# Antibody Fv variants against a phage baseplate plug family protein

The target was a phage baseplate plug family protein from Hyphomicrobiales.

Target sequence: MQQILITDAPDQRLSVVMNGQRCTLRMRFNTLADRWFLDLAIDDAPIITGRKMVLNIDLLEPFDLGLGSLFLAAEVEGAQPGRFELPDGSVRLYHATPDEIAAA

Starting Fv, with VH and VL each numbered sequentially: VH: QVQLVQSGAEVKKPGASVKVSCKASGYTFTSHRINWVRQATGQGLEWMGWIRPDSGNTGYAQKFQGRVTMTRNTSISTAYMELSSLRSEDTAVYYCARRTDDDDTGAYAYWGQGTTVTVSS VL: QSVLTQPPSVSAAPGQKVTISCSGSSSSSFYSDVSWYQQLPGTAPKLLIYDNNKRPSGIPDRFSGSKSGTSATLGITGLQTGDEADYYCGTPYPINLHKMVFGGGTKLTVL

In silico complex, binder last:
């Protein structure tokens, strides 16, 4: 299981490999909604746009992509995925492969 | 209004199989997993597995691996749970359940009425 | 197998307050949000509380929930005889978030 590190930028793009596939994540903080949103591209093909980044759910679940699970978890009790809680690590973004999910 | 309506009660002998149906209405059937949960008489709730109606993909609790098969027919918005090699301890009420409308939570907001399966000789 | 522990029974008189606990085995096994279900005799479970402390529409505010560390609590005030039921906590399993774990259940008797 890997932690995906978030920088202190309200709009950022990351290259990650999920279950052997090259992916690009874009995370954008919307101040009006008070929420991070996720975009995903697989090999530069856009797949997900505007996914709400919420604790303790599989963010990839509706799309059935075979990548495993991508989810937020609070490191600090009561922490919410706010503008600064993702960059400071009180809320963390994790990826688990299908094999890691099956072993859990 | 989301509804999950299950098939009627079943009486089976040990070694047989049972197939319980769960017909969904009031939402897009392919948009949400269907979970199966059972409850033996006087006992607690036990998660059995899920099916994705869009793909047919499943995930089963280890306890039921090899004995349970979950399927669906999307043209009639119906999920099925089949349990084989029945034993007396499989006597239970079997429920289908679905999560809340919003993907923000793992809670089961919608439950079928339950299907009683009795395994007796 | 359940990793959530509930007392097997609790009781109180009409009009009183009761709490029902739900304890995880460790802080890592309790990262997910807790939901609570009421099961009246002979009926399917009904969602009372989700996301630790939120009520679905139609659930009166005398039902409340909280979570702290490895422990969650359902609170019921103004007890009524119609509250006699079994109460279950539930949470998604760590990492495999599509798997649900339920507590063993608590029988509430209103005396």
């Amino acid at each position: 299981m890997q932690q995906i590190l978030i920088t202190d930028a309200p709009d950022q793009r990351l290259s990650v490999v999920m279950n052997g596939q090259r992916c690009t994540l874009r995370m954008r903080f919307n101040t009006l909604a008070d929420r991070w949103f996720l975009d995903l591209a697989i090999d530069d093909a856009p797949i997900i746009t505007g996914r709400k980044m919420v604790l303790n759910i599989d963010l990839l679940e509706p799309f059935d992509l075979g990548l495993g699970s991508l989810f937020l978890a609070a490191e600090v009790e009561g922490a919410q995925p706010g503008r600064f809680e993702l960059p400071d690590g009180s809320v963390r973004l994790y990826h688990a492969t299908p094999d890691e999910i099956a072993a859990a | 209004q989301v509804q999950l309506v299950q098939s009627g009660a079943e009486v089976k002998k040990p070694g047989a199989s049972v197939k319980v149906s769960c017909k969904a209405s009031g939402y897009t059937f392919t948009s949400h997993r269907i979970n199966w949960v059972r409850q033996a008489t006087g006992q607690g709730l036990e998660w059995m597995g899920w099916i994705r109606p869009d793909s047919g993909n499943t995930g089963y609790a280890q306890k039921f691996q090899g004995r349970v098969t979950m399927t669906r027919n999307t043209s009639i918005s119906t999920a099925y749970m089949e349990l084989s090699s029945l034993r007396s301890e499989d006597t239970a009420v079997y429920y289908c359940a679905r999560r809340t409308d919003d993907d923000d939570t793992g809670a089961y907001a919608y439950w079928g009425q339950g299907t009683t399966v009795t395994v007796s000789s | 197998q359940s990793v959530l522990t509930q007392p097997p029974s609790v009781s109180a008189a009409p009009g009183q307050k009761v709490t029902i606990s739900c304890s995880g085995s460790s802080s890592s096994s309790f990262y997910s949000d807790v939901s609570w279900y009421q099961q009246l005799p002979g009926t399917a479970p009904k969602l009372l509380i989700y996301d630790n402390n939120k009520r679905p529409s139609g659930i009166p505010d005398r039902f409340s929930g909280s979570k702290s560390g490895t422990s969650a609590t359902l609170g019921i005030t103004g007890l009524q005889t119609g509250d006699e039921a079994d109460y279950y906590c539930g949470t998604p399993y760590p990492i495999n978030l599509h798997k649900m774990v339920f507590g063993g259940g608590t029988k509430l008797t209103v005396l």

All structures and binding outcomes described here came from computation, and none was measured at the bench.

## VL L97P

The first mutant put proline in place of VL L97, a CDR-L3 leucine that rested against target N56, I57 and F71. It was predicted to weaken binding severely, so the starting design remained the reference. No reliable pose emerged, but proline probably removed useful hydrophobic contact and may also have distorted the loop.

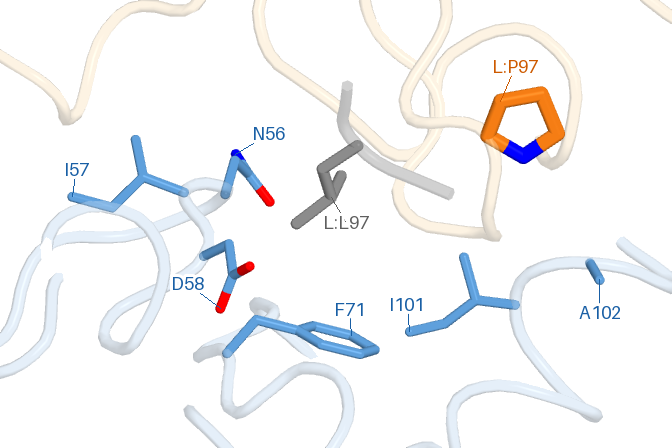
VL L97P is overlaid on the reference pose near target N56, I57 and F71, with the old side chain gray, the new one orange and target residues blue. Each close-up shows one of several predicted models, with close polar atoms joined by dashes; a bond that most other predictions lack is treated as absent in the text.

## VL L97Y

The same leucine, lying on target N56, I57 and F71, was next changed to tyrosine. This mutant underperformed badly in silico and was dropped. It could not be placed with confidence either. Taken with the proline result, that suggested a site suited to a medium-sized aliphatic side chain.

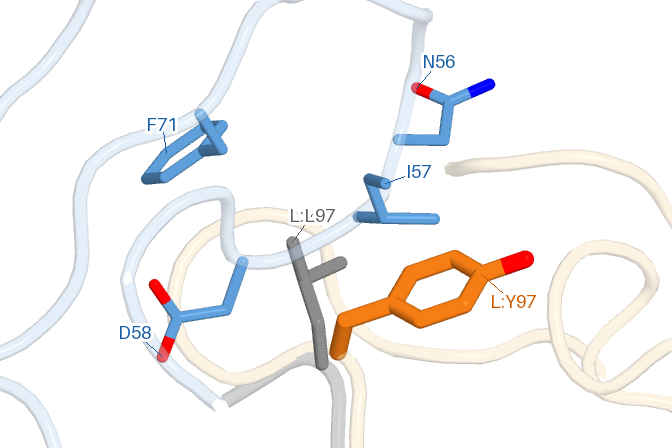
VL L97Y is shown with target N56, I57, D58 and F71.

## VH D54S

In CDR-H2, serine replaced VH D54, whose carboxylate sat close to that of target D64. The edit was predicted to strengthen binding, and the mutant became the reference. The serine hydrogen-bonded to D64, while VH D103 gained a backbone hydrogen bond to target R51 and contact with target P62. The likely benefit was the exchange of charge repulsion for a neutral hydrogen-bond donor.

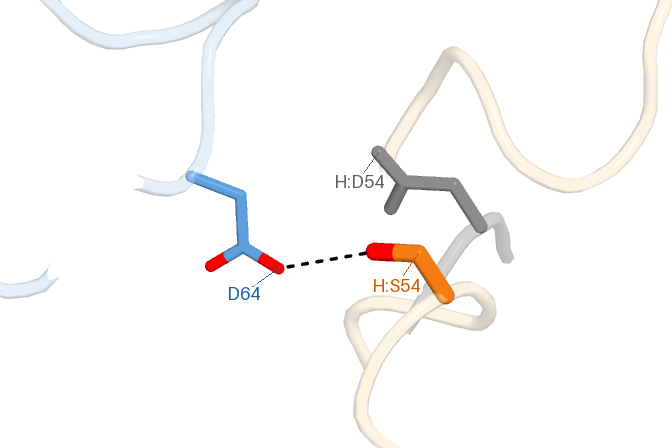
VH D54S is shown beside target D64.

## VH D103P/VL P92S

This mutant paired proline at VH D103, which lay against target R51 and P62 and bonded to R51 through its backbone, with serine at VL P92, which had no stable target contact. In silico it underperformed the reference by a wide margin and was set aside. The new proline only grazed target R51, I57 and P62, the serine made no lasting contact, and VL H98 lost a hydrogen bond to target E61. Adding or removing a proline could have reshaped either loop, so neither edit could be blamed alone.

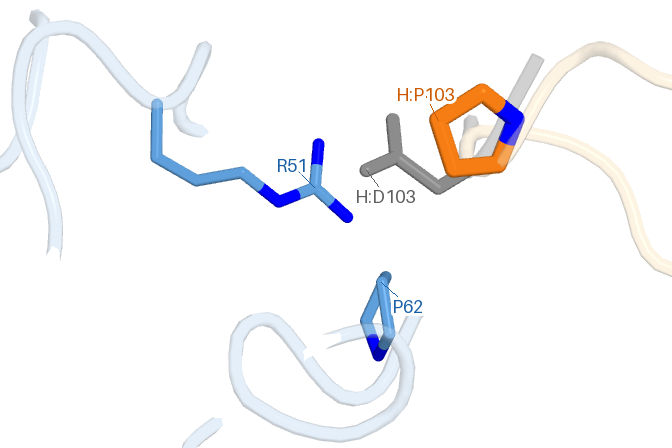
VH D103P is shown with target R51 and P62.

## VH R52Y/D103P

Here the proline at VH D103, next to target R51 and P62, came with tyrosine at VH R52. That arginine formed salt bridges with target E61 and D64 and bonded to the E61 backbone. The pair outperformed the reference in silico, and both edits were carried forward.

The tyrosine lay against D64 and hydrogen-bonded to the P62 backbone, while the proline kept the packing and backbone bond to R51. VH R33 gained a salt bridge to D64, and VH S55 and N57 gained hydrogen bonds to it. VH S54 lost its bond to D64, as did VL G69 to target E77. The rearrangement around D64 may have helped, although neither edit was isolated.

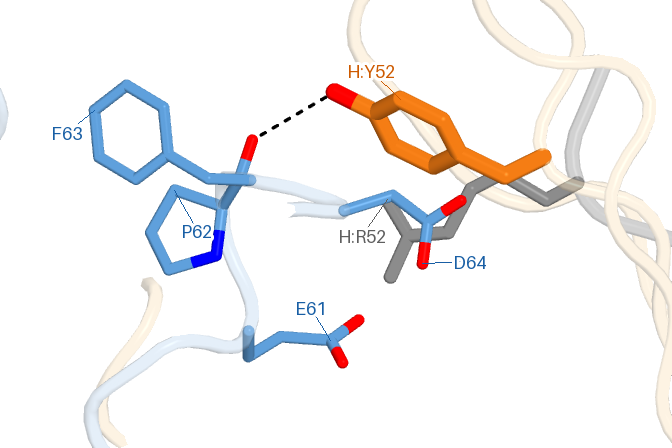
VH R52Y is shown with target E61, P62, F63 and D64.

## VL I95Y

Tyrosine was introduced at VL I95, which touched target M1 and A104. Predicted binding weakened sharply, and the isoleucine stayed. The ring kept M1 but exchanged A104 for target F71. VL N96 gained a bond to the backbone of target I101, and VH N57 lost its bond to target D64. A compact branched side chain probably fitted the target's two chain ends better than a long aromatic one.

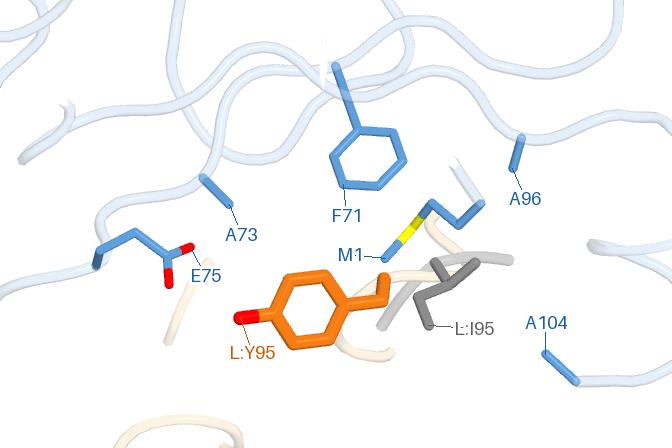
VL I95Y is shown near target M1, F71 and A104.

## VH Y52V/N57K

Valine replaced VH Y52, which contacted target D64 and the P62 backbone, and lysine replaced VH N57, which touched and hydrogen-bonded to D64. Together they were predicted to weaken binding greatly, and neither was kept. The lysine made a salt bridge with D64, but the valine hardly reached that residue. VH R33 lost its bridge to D64 and VH R99 its packing against target E61, though VL G69 regained its bond to target E77. The new charge pair apparently could not compensate for the contacts given up.

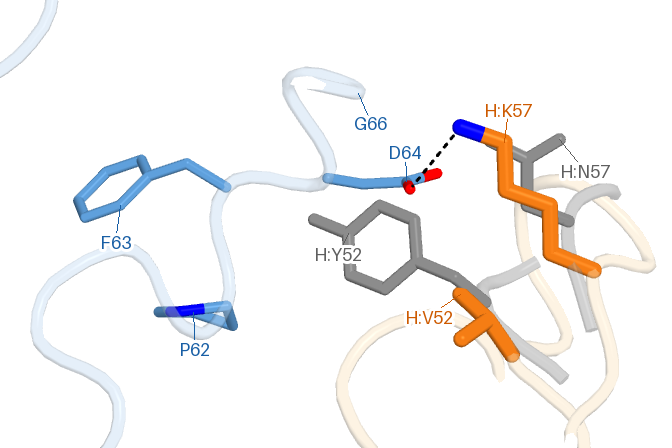
VH Y52V/N57K is shown with target P62, F63, D64 and G66.

## VH Y52R/VL Y93G

VH Y52, on target P62 and D64, reverted to arginine, while VL Y93, which only brushed target A104, became glycine. The mutant underperformed in silico, leaving the reference unchanged. In a shifted pose, the arginine again bridged target E61 and D64, and CDR-H3 gained contacts with target K52 and P62. However, VH R33, S55 and N57 all lost their polar links to D64. Either that loss or a CDR-L3 loosened by glycine could have been responsible.

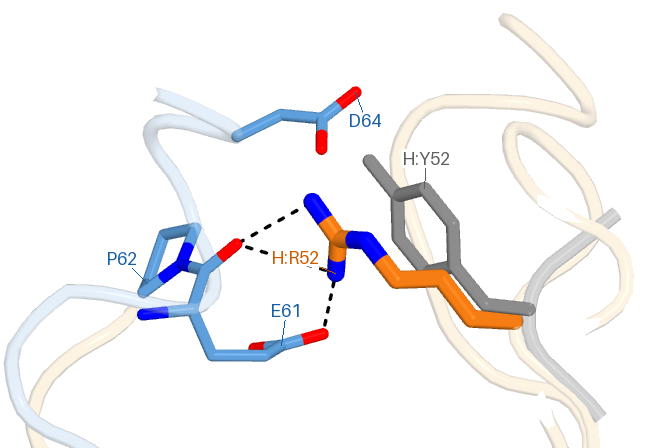
VH Y52R is shown with target E61, P62 and D64, with the reference binder overlaid on the new pose.

## VH N57K

Lysine alone now replaced VH N57, a hydrogen-bond partner of target D64. Binding was predicted to weaken, and the asparagine was retained. The lysine again formed a salt bridge with D64, and again VH R33 lost its own bridge there and VH R99 its packing against target E61. A short neutral donor perhaps suited this crowded spot better than a long cation. The setback was smaller than with VH Y52V/N57K, implying that the valine had carried an additional cost.

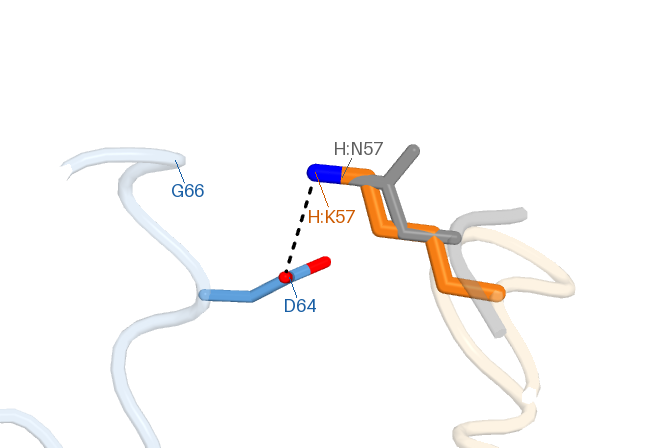
VH N57K is shown with target D64 and G66.

## VH G106N

In CDR-H3, asparagine replaced VH G106, which made only glancing contact with target I57. This mutant outperformed the reference in silico and took its place. The asparagine hydrogen-bonded to the backbone of target N56, plausibly adding an anchor that glycine could not offer. The VH R33 bridge to target D64 and the VH R99 packing against target E61 disappeared here too, so those losses alone were unlikely to explain the lysine results.

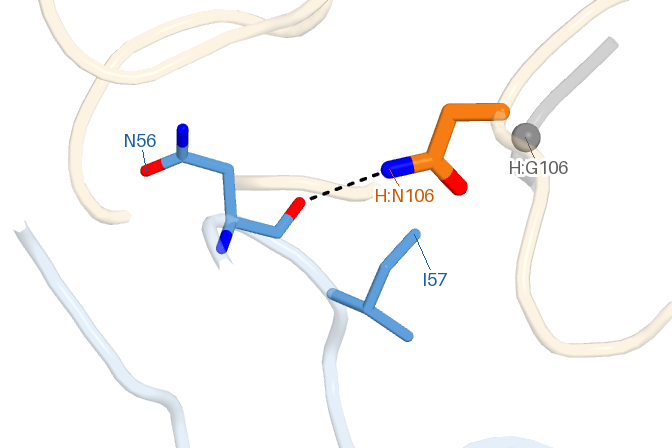
VH G106N is shown with target N56 and I57.

## VH S55Y/VL I95Y

Tyrosines went in at VH S55, which hydrogen-bonded to target D64, and at VL I95, which touched target M1 and A104. The combination underperformed heavily in silico and was discarded. The pose moved, bringing VH Y55 onto target G66 and VL Y95 against target M1, A73 and Y94, with a hydrogen bond to target E75. Other contacts formed as well, but VH R33 and VL H98 lost their packing against target E61, and VL N96 left target I101. Given its earlier result, VL I95Y probably contributed, while the effect of VH S55Y remained unresolved.

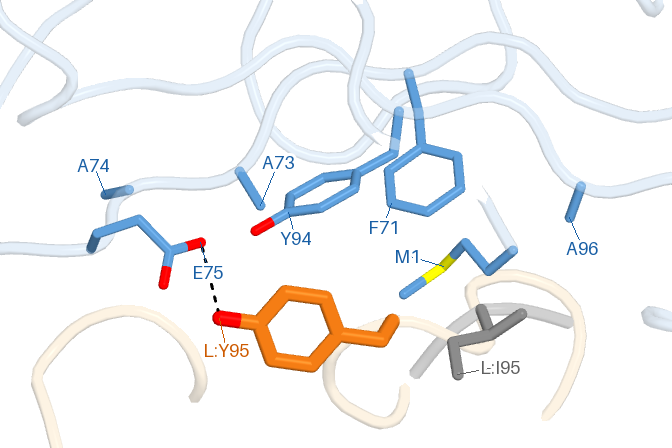
VL I95Y is shown near target M1, A73, E75 and Y94.

## VL N96S

VL N96, which leaned on target I101, was shortened to serine. The edit was predicted to weaken binding and was not adopted. Serine scarcely reached I101, suggesting that it was too small to maintain the packing.

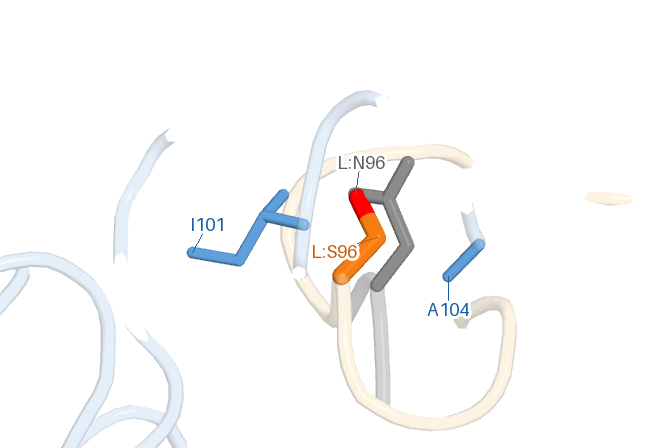
VL N96S is shown with target I101 and A104.

## VL N96I

Isoleucine was then tried at VL N96, beside target I101. The reference outperformed this mutant by a large margin in silico and was kept. The isoleucine reached target F71, A96 and I101, but the pose shifted. VL I95 moved from target M1 and A104 to target N56, which VL L97 no longer touched. The branched hydrophobe seemed to gain its contacts at its neighbours' expense.

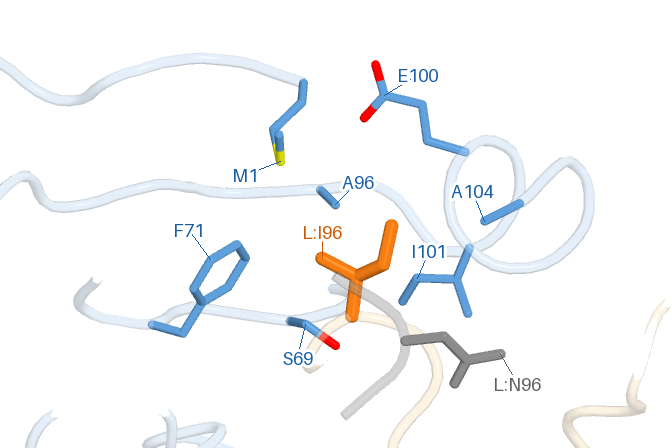
VL N96I is shown near target F71, A96 and I101.

## VL N96M

Methionine took the place of VL N96 against target I101. It underperformed in silico, so the asparagine stayed. The I101 contact survived and VL L97 added one with target D58, so the contacts did not explain the result. Across the substitutions, asparagine's combination of size and polarity appeared to fit best.

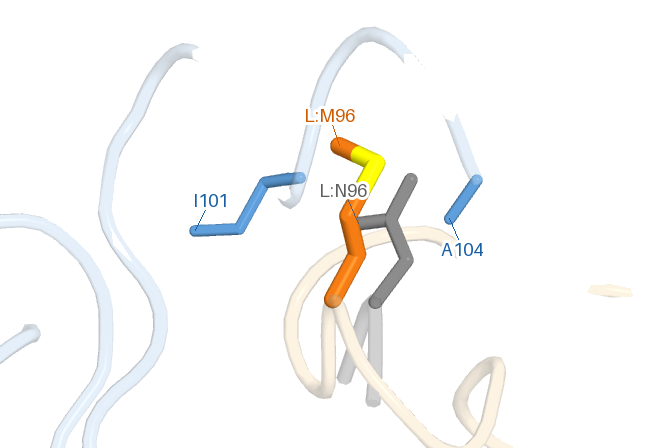
VL N96M is shown with target I101 and A104.

## VL P94L

Leucine replaced VL P94, which lightly touched target A104. This was predicted to weaken binding, and the reference stood. The leucine merely skimmed target F71. With so little contact either way, the proline may have mattered for holding CDR-L3 in shape.

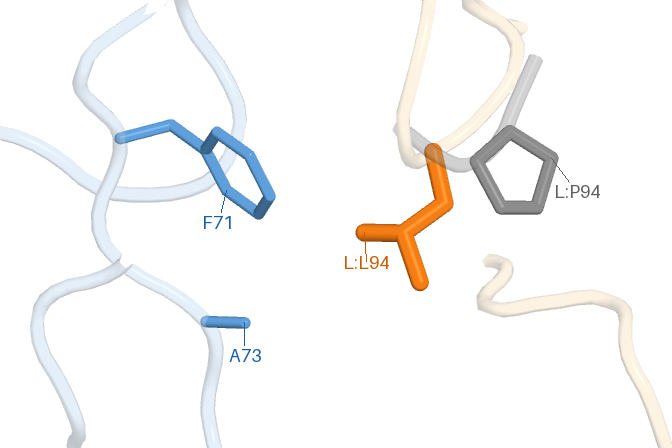
VL P94L is shown with target F71 and A73.

## The final design and what the predictions favored

The best design of the series was VH R52Y/D54S/D103P/G106N, with VL unchanged. It far outperformed the starting Fv in silico, and its interface was modelled with moderate confidence.

Final sequence: VH: QVQLVQSGAEVKKPGASVKVSCKASGYTFTSHRINWVRQATGQGLEWMGWIYPSSGNTGYAQKFQGRVTMTRNTSISTAYMELSSLRSEDTAVYYCARRTDDPDTNAYAYWGQGTTVTVSS VL: QSVLTQPPSVSAAPGQKVTISCSGSSSSSFYSDVSWYQQLPGTAPKLLIYDNNKRPSGIPDRFSGSKSGTSATLGITGLQTGDEADYYCGTPYPINLHKMVFGGGTKLTVL

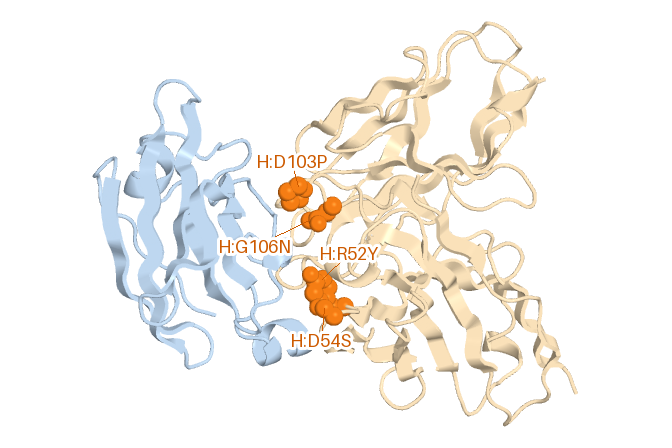
The whole final complex is shown with the target pale blue, the binder pale orange and the side chains that differ from the start as orange spheres.

Around target D64, the predictions favored neutral CDR-H2 side chains capable of hydrogen bonding: serine at VH 54, asparagine at VH 57 and, on evidence from paired edits, tyrosine at VH 52 and serine at VH 55. They also favored asparagine at VH 106 to reach the target N56 backbone.

Complementary charges lay nearby, with VH R33 and R99 on target E61, and VH D104 on target R51 and K52, next to the backbone bond from VH P103 to R51. VL H98 engaged target D58 and E61, and VL Y31 and S32 met target N56. Of these positions only VH 103 was varied, and never alone, so their roles rested on the modelled contacts.

On the more hydrophobic surface, the preferred CDR-L3 had VL I95 on target M1 and A104, VL N96 on target I101, and VL L97 on target I57 and F71, probably supported by VL P94. The predictions argued against an acid at VH 54, lysine at VH 57, tyrosine at VL 95 or 97, proline at VL 97, and smaller or more hydrophobic residues at VL 96. New contacts did not pay off in any mutant that shifted the overall pose.